Nanobody variants against a Rhodococcus Ig-like domain-containing protein

The site on this Ig-like domain-containing protein from Rhodococcus poses a mixed chemical problem. Its strands and loops put prolines and leucines beside charged side chains and exposed backbone, so a binder has to cover nonpolar surface without stranding the polar groups it takes out of water. Here the binder is a nanobody, and each round makes one change to the best design so far, the incumbent. All structures are predicted, and every verdict on binding is computed from them, not measured.

Target sequence: MNTDGWTERWPQHPVIRTFDPPRPVRVDIGKALPLGRGGAARADYVSMRVKSSAVCLSGLLPALQTHWFQIFDGQWCAAITVYVTDAAGSNSLELDMIVTADAISEPPSPSS

Starting nanobody: QLQLVESGGGLVQPGGSLRLSCEASGFSVRNKIVGWYRQAPGKQRELVAFIVPGDKANYADSVKGRFTISRDNAKNTVYLQMNSLRPEDTAIYYCATDVVGGGGTPTAESYWGKGTPVTVSS

The two are predicted to dock like this:
């Protein structure tokens, strides 16, 4: 995400805060993009063609956070790149999103 | 069924080199964020390097210029080339990735290898 057009009015209180390198996060798609349940009620009744070829856009997906943006109401939103695949992982898209902070979390670690 | 297996660790003198391998079974490493982590005794596990879809590499400051991460999709393997090794690089090295749908649900689940020990000592 290109921020070159932005000059901080108060550099000691920046409203854009950058991660370099980006930090790995998970995005909760249900919080970031509140999709309805629709007529396709359950994944187990969807055809195998759709299951195998469709874009997997639900649940927790891996992402990279590039920035925090402070928006007009004072809240901090995350600028993220989401890697969206099909079920087999044979295809991949990059999807840039701005999401609320509660939509992201750090990936879990098995120890400590 | 889904697993990651690390190999290539061992004992090496300071200034030496090792290449670690992380081979996946039951899923493809293609188009995944795959990370190498390390944990020294009594310390927290830390991210060392990760590779993203499109094969862009990212590194912790402590290893930039010395370590290289790469991916070979044909062998379903991610590598960590470690050069100019120092005693402070001594740790167990783990690879990890998220796999969407690995547990039968359309959500990411983390998979970790068992680790491969690396000792840098004179």
């Amino acid at each position: 995400m290109n921020t070159d057009g932005w000059t901080e009015r108060w550099p000691q209180h920046p409203v854009i805060r950058t991660f370099d390198p980006p930090r790995p996060v998970r995005v909760d798609i249900g919080k970031a993009l509140p999709l309805g349940r629709g007529g396709a009620a359950r994944a187990d009744y969807v055809s195998m063609r759709v299951k195998s070829s469709a874009v997997c856009l639900s649940g927790l997906l891996p992402a990279l956070q590039t920035h925090w943006f402070q928006i007009f109401d004072g809240q901090w939103c995350a600028a993220i790149t989401v890697y969206v695949t099909d079920a087999a992982g044979s295809n991949s898209l990059e999807l840039d999103m701005i999401v609320t902070a509660d939509a992201i979390s750090e990936p879990p670690s098995p120890s400590s | 069924q889904l697993q990651l297996v690390e190999s290539g660790g061992g004992l090496v003198q300071p200034g030496g080199s090792l290449r670690l391998s992380c081979e996946a079974s039951g899923f493809s490493v293609r188009n995944k964020i795959v990370g190498w982590y390390r944990q020294a005794p009594g310390k927290q596990r830390e991210l060392v390097a990760f590779i993203v879809p499109g094969d862009k590499a990212n590194y912790a400051d402590s290893v930039k210029g010395r370590f290289t991460i790469s991916r070979d999709n044909a062998k379903n393997t991610v590598y960590l080339q470690m050069n100019s090794l120092r005693p402070e690089d001594t740790a167990i090295y783990y690879c990890a990735t998220d796999v969407v749908g690995g547990g039968g649900t359309p959500t990411a689940e983390s998979y970790w290898g068992k680790g491969t020990p690396v000792t840098v000592s004179s």

Numbering runs sequentially along each chain and follows no antibody scheme. In the starting model, the binder's CDR1 and CDR2 meet target Pro24, Leu64, Tyr83 and the loop around Ser90, while CDR3 lies along target Arg26, Leu60 and Leu61.

We begin with E109T in CDR3, where the binder's Glu109 only grazes target Arg26. Should the binder carry this change, its predicted affinity holds about steady, so the incumbent stays. Thr109 is just as marginal, although binder Trp112 picks up a contact with target Ser109. The glutamate's charge apparently contributes little, despite the arginine nearby.

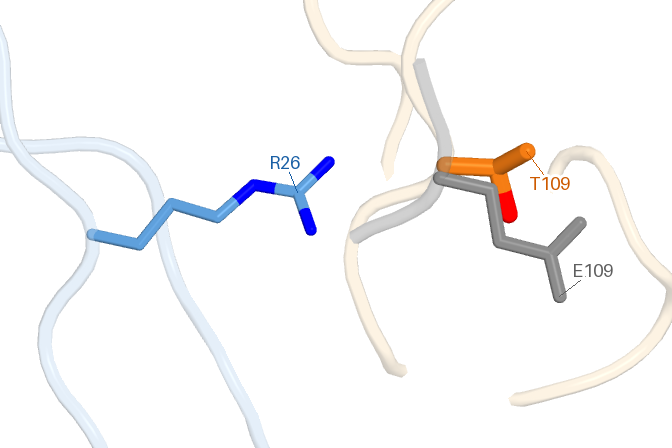
E109T beside target Arg26, with the old side chain in gray, the new one in orange and target residues in blue. The close-ups each come from a single predicted structure, whose polar contacts are dashed; the text counts only contacts that most of the models share.

Round two is D98E, at a CDR3 aspartate that forms a salt bridge with target Arg26. Compared with the incumbent, this binder shows a gain in predicted affinity, and the change is carried forward. Glu98 keeps the bridge and also rests against target Pro62 and Pro107. The extra methylene probably lets it reach those nonpolar rings while still presenting its charge to the arginine.

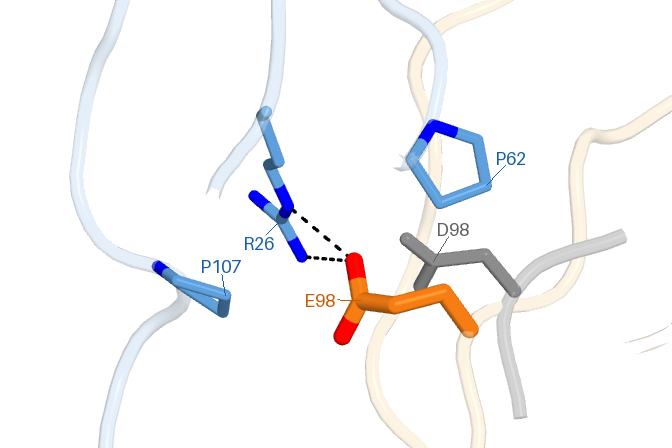
D98E with target Arg26, Pro62 and Pro107.

Next, V52F replaces a CDR2 valine that sits against target Tyr83. What this does in the model is sharply reduce binding, and Val52 stays. The variant cannot be placed reliably on the target, so there are no new contacts to read. My guess is that a phenyl ring is too large for the space the valine fills.

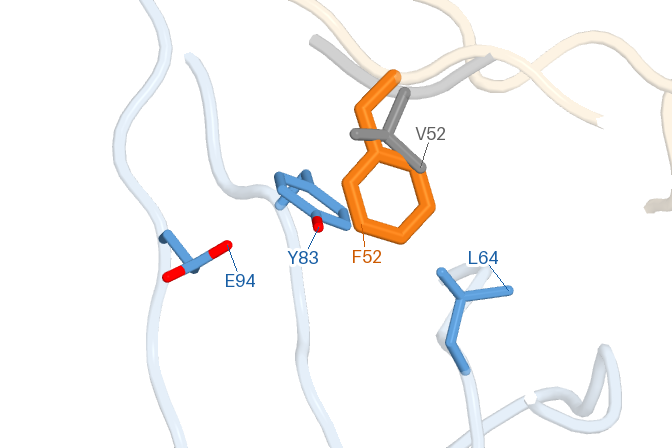
V52F laid onto the earlier design's pose, with target Leu64, Tyr83 and Glu94.

Y59E alters a CDR2 tyrosine that only brushes target Pro21. The prediction flags a loss of affinity, and the change is dropped. Glu59 brushes the same proline, so the contacts do not explain the result.

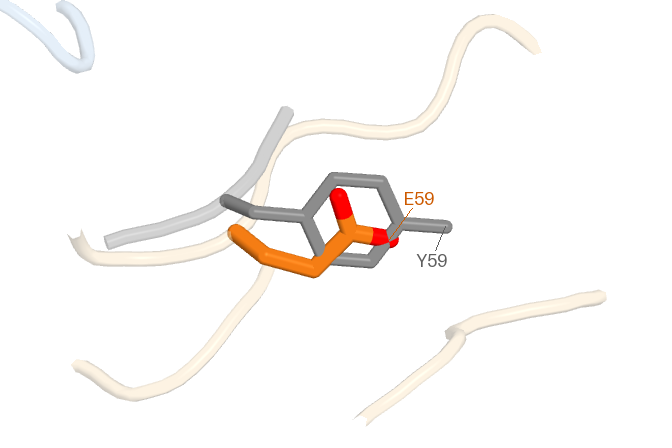
Y59E, with no target residue close enough to be drawn.

Round five is S110T in CDR3, where the serine makes a hydrogen bond to target Arg26. With threonine here, affinity is expected to fall steeply, so the serine is retained. No trustworthy complex emerges. Since threonine still offers a hydroxyl, the added methyl is the likely culprit, either crowding the site or altering the local backbone.

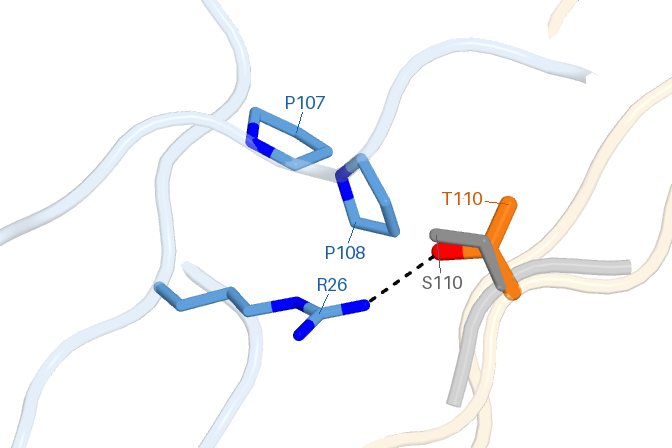
S110T with target Arg26, Pro107 and Pro108.

Back in CDR2, N58Y replaces an asparagine that scarcely reaches target Pro21 and Pro22. Against the incumbent, the variant shows higher computed affinity and takes its place. Tyr58 lies against both prolines, and binder Phe50 makes a contact with target Pro24 that the previous incumbent lacks. Aromatic faces pair well with proline rings, which plausibly turns a glancing approach into useful buried surface.

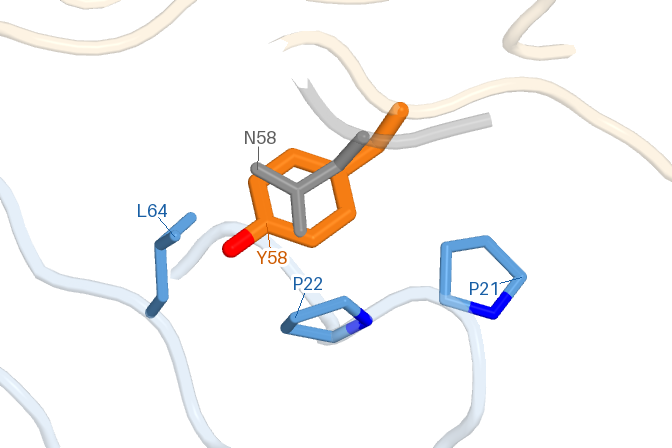
N58Y with target Pro21, Pro22 and Leu64.

E98W revisits the binder glutamate that pairs with target Arg26 and touches Pro62 and Pro107. Its modelled effect is to reduce binding, so Glu98 remains. The tryptophan keeps both prolines and adds target Pro24 and Val25, but the salt bridge is gone. Other contacts shift too: binder Tyr58 leaves target Pro21, and binder Lys64 pairs with target Asp20 while binder Asp61 brings a like charge close to it. The added nonpolar contact seems not to repay the lost charge pair and the rearrangement.

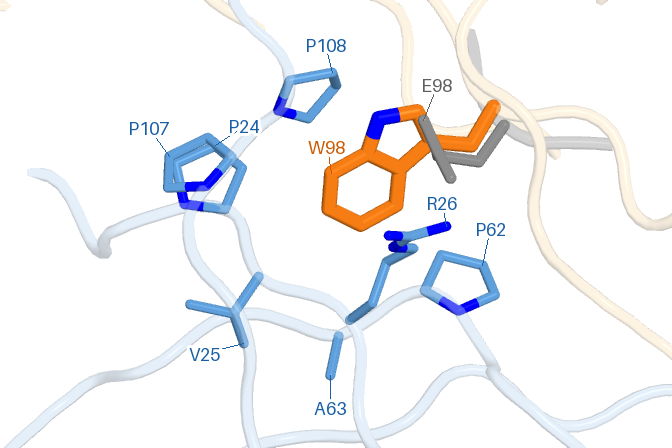
E98W among target Pro24, Val25, Arg26, Pro62 and Pro107.

In CDR1, R30Q replaces an arginine that hydrogen-bonds to the backbone of target Ser90. The computed verdict is little or no difference in affinity, and the incumbent stands. Gln30 has no persistent contact with the target, which suggests that the arginine's bond is worth little, perhaps because water substitutes for it easily.

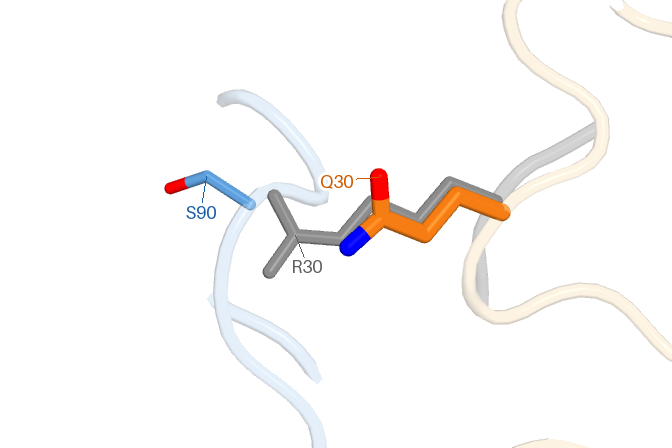
R30Q beside target Ser90.

S110D puts a carboxylate in place of the binder hydroxyl that bonds to target Arg26. Should the binder carry it, predicted affinity drops a long way, and the change is set aside. The model finds no dependable binding arrangement. An acid beside an arginine looks attractive on paper, but Glu98 already serves that arginine, and aspartate may be both too bulky and too close to a like charge.

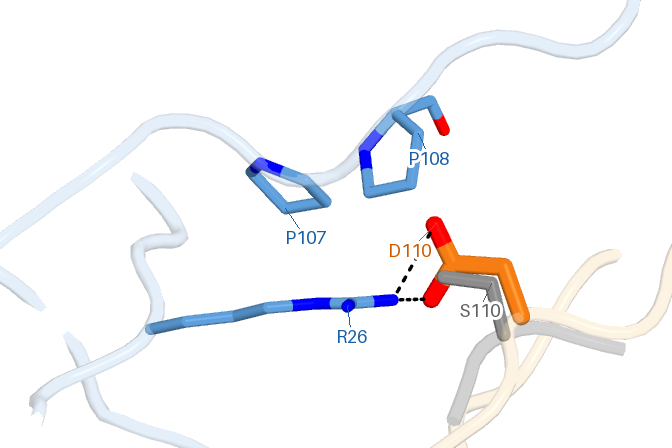
S110D with target Arg26, Pro107 and Pro108.

Round ten tries V52F again, now with Tyr58 in the binder and the valine still against target Tyr83. Relative to the incumbent, it shows a large loss of predicted affinity and is not kept. Once more the placement is uncertain, so any crowding by the ring is apparently not relieved by the change at 58.

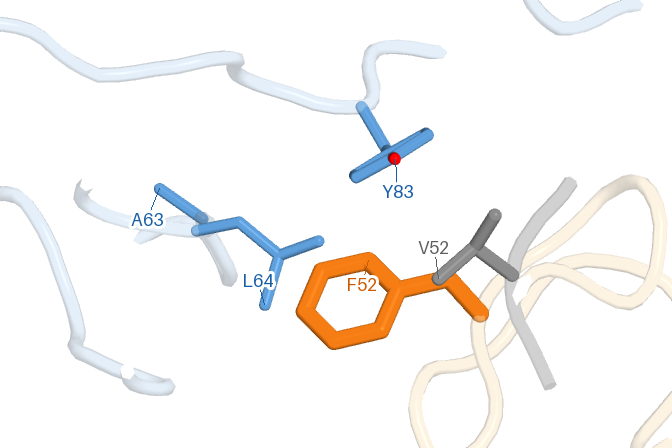
V52F with target Ala63, Leu64 and Tyr83.

F50Y adds a hydroxyl to a CDR2 ring that nestles against target Pro22, Pro24 and Leu64. What it does is weaken predicted binding, so Phe50 stays. Tyr50 still contacts Pro24 and Leu64 and now hydrogen-bonds to the Pro22 backbone. Elsewhere, binder Lys64 gains a salt bridge to target Asp20, and binder Gln39 loses its bond to target Ser112. Taking a hydroxyl out of water into this nonpolar patch may cost more than its new bond returns.

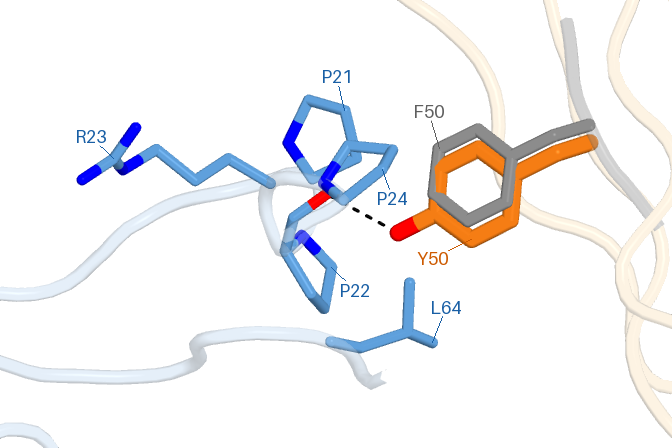
F50Y with target Pro21, Pro22, Arg23, Pro24 and Leu64.

S110E puts a longer acid at the binder serine that bonds to target Arg26. The calculation flags a severe loss of affinity, and the incumbent is unchanged. There is no credible complex to inspect. Neutral threonine fares badly too, so size is a more economical explanation than charge alone.

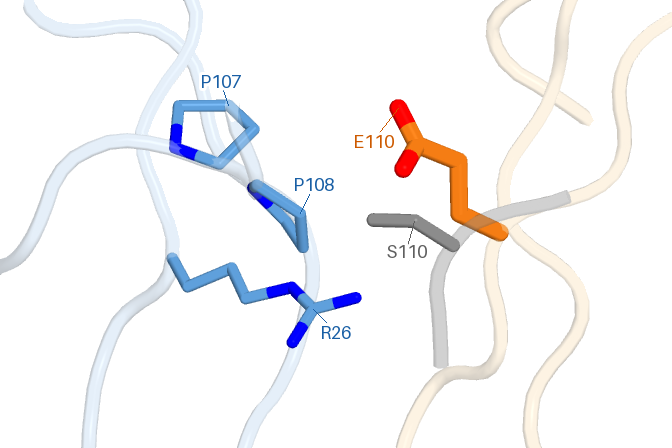
S110E with target Arg26, Pro107 and Pro108.

P53I exchanges a CDR2 proline that leans on target Tyr83. With isoleucine there, affinity is predicted to fall, and the proline is kept. Ile53 touches target Tyr83 and Ser92, and contacts appear at binder Lys64, Val100 and Ala108. However, binder Asn31 loses its bond to the target Ser90 backbone, and binder Phe50 leaves target Pro24. Proline may hold the loop in a shape that suits its neighbours.

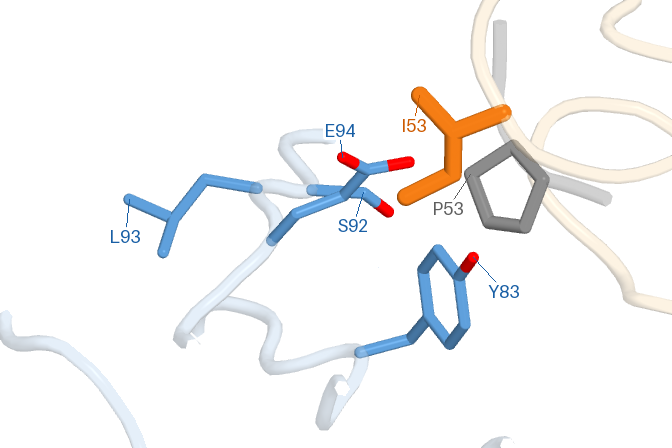
P53I with target Tyr83, Ser92, Leu93 and Glu94.

R30V puts a small hydrophobic residue in place of the binder arginine that reaches the target Ser90 backbone. Compared with the incumbent, it shows essentially no change in modelled affinity and is not adopted. Val30 only skims target Gly89, while binder Lys64 pairs with target Asp20. Together with the glutamine result, this suggests a tolerant position.

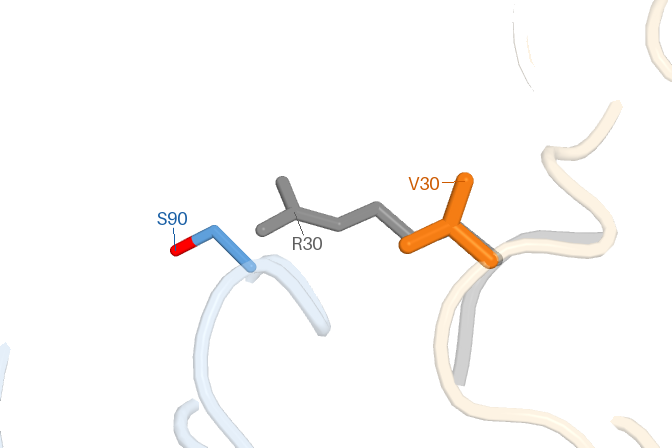
R30V beside target Ser90.

T105Y changes a CDR3 threonine that has no lasting contact with the target. Its effect is to boost predicted binding, and this variant becomes the incumbent. Tyr105 lies against target Asp28 and Gly59 and hydrogen-bonds to Asp28 and the Gly30 backbone. Binder Val100, Pro106 and Lys64 gain contacts with target Pro62, Ser58 and Asp20 respectively, while binder Asn31, Gln39 and Leu47 lose theirs with target Ser90, Ser112 and Pro24. Tyrosine probably spans a gap that threonine cannot, covering surface with its ring and finding polar partners at its tip.

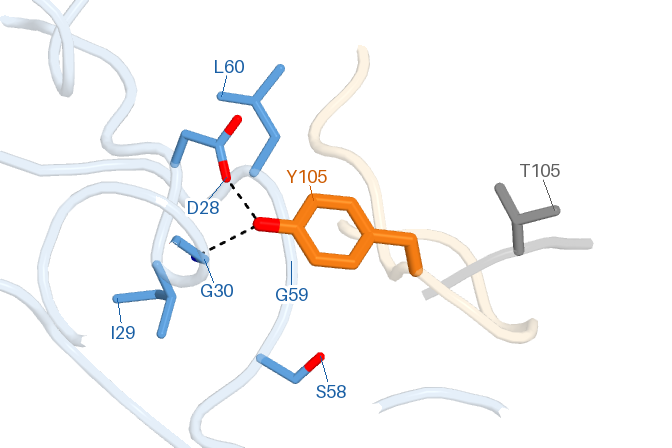
T105Y, with the old binder laid onto the new pose, near target Asp28, Gly30, Ser58 and Gly59.

S110E is then tried with Tyr105 in place, the binder's serine still bonded to target Arg26. The prediction flags a large affinity loss, so Ser110 stays. Again no convincing complex forms, and the added contacts elsewhere in CDR3 seem unable to compensate.

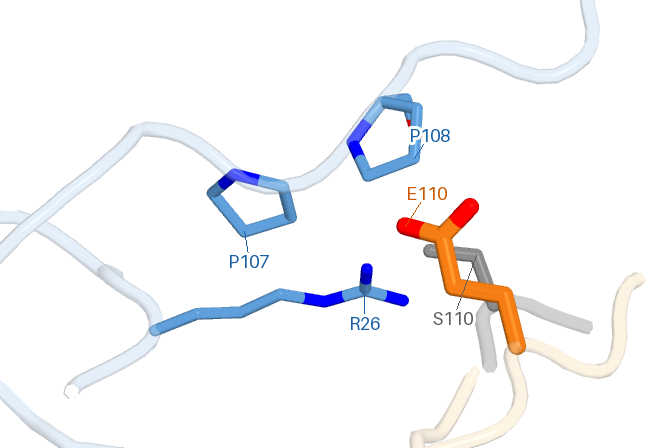
S110E shown with target Arg26, Pro107 and Pro108.

The best design of the series combines D98E, N58Y and T105Y, and its predicted binding is far better than that of the start.

Final nanobody: QLQLVESGGGLVQPGGSLRLSCEASGFSVRNKIVGWYRQAPGKQRELVAFIVPGDKAYYADSVKGRFTISRDNAKNTVYLQMNSLRPEDTAIYYCATEVVGGGGYPTAESYWGKGTPVTVSS

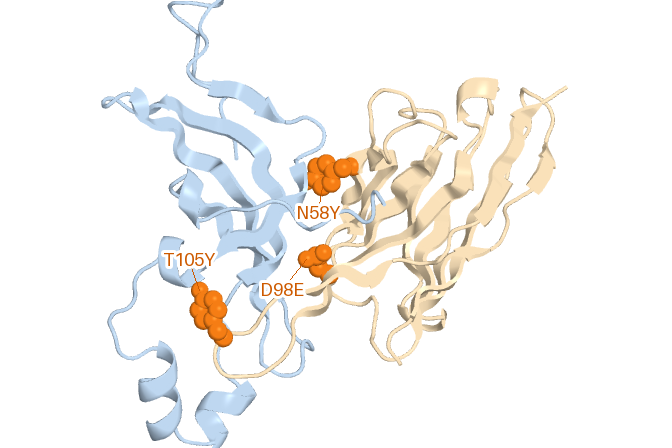
The whole final complex, with the target in pale blue, the binder in pale orange and the side chains that differ from the start as orange spheres.

The predictions favor a binder that meets target Arg26 with a glutamate at 98 and a small serine at 110. Nearby, CDR3 pairs its backbone with that of target Leu60 through binder Pro106 and Ala108, while Val100 covers target Leu61 and Pro62. Aromatic rings are favored where they have surface to cover: binder Phe50 against target Pro22 and Leu64, Tyr58 against the same proline, and Tyr105 reaching target Asp28 and Gly30. Around target Tyr83, the modelled interface uses the binder's nonpolar Ile33, Val52 and Pro53.

The predictions argue against enlarging binder Ser110, even with an acid, and against putting a phenyl ring at 52. Less severely, they disfavor trading the charge at 98 for bulk, adding a hydroxyl at 50, replacing Pro53 with isoleucine or replacing Tyr59 with glutamate. Binder positions 30 and 109 tolerate the substitutions tried. On this target, added contact seems to pay when it extends the interface while preserving the fit around target Arg26 and Tyr83 and the nonpolar character of the patch beneath binder Phe50.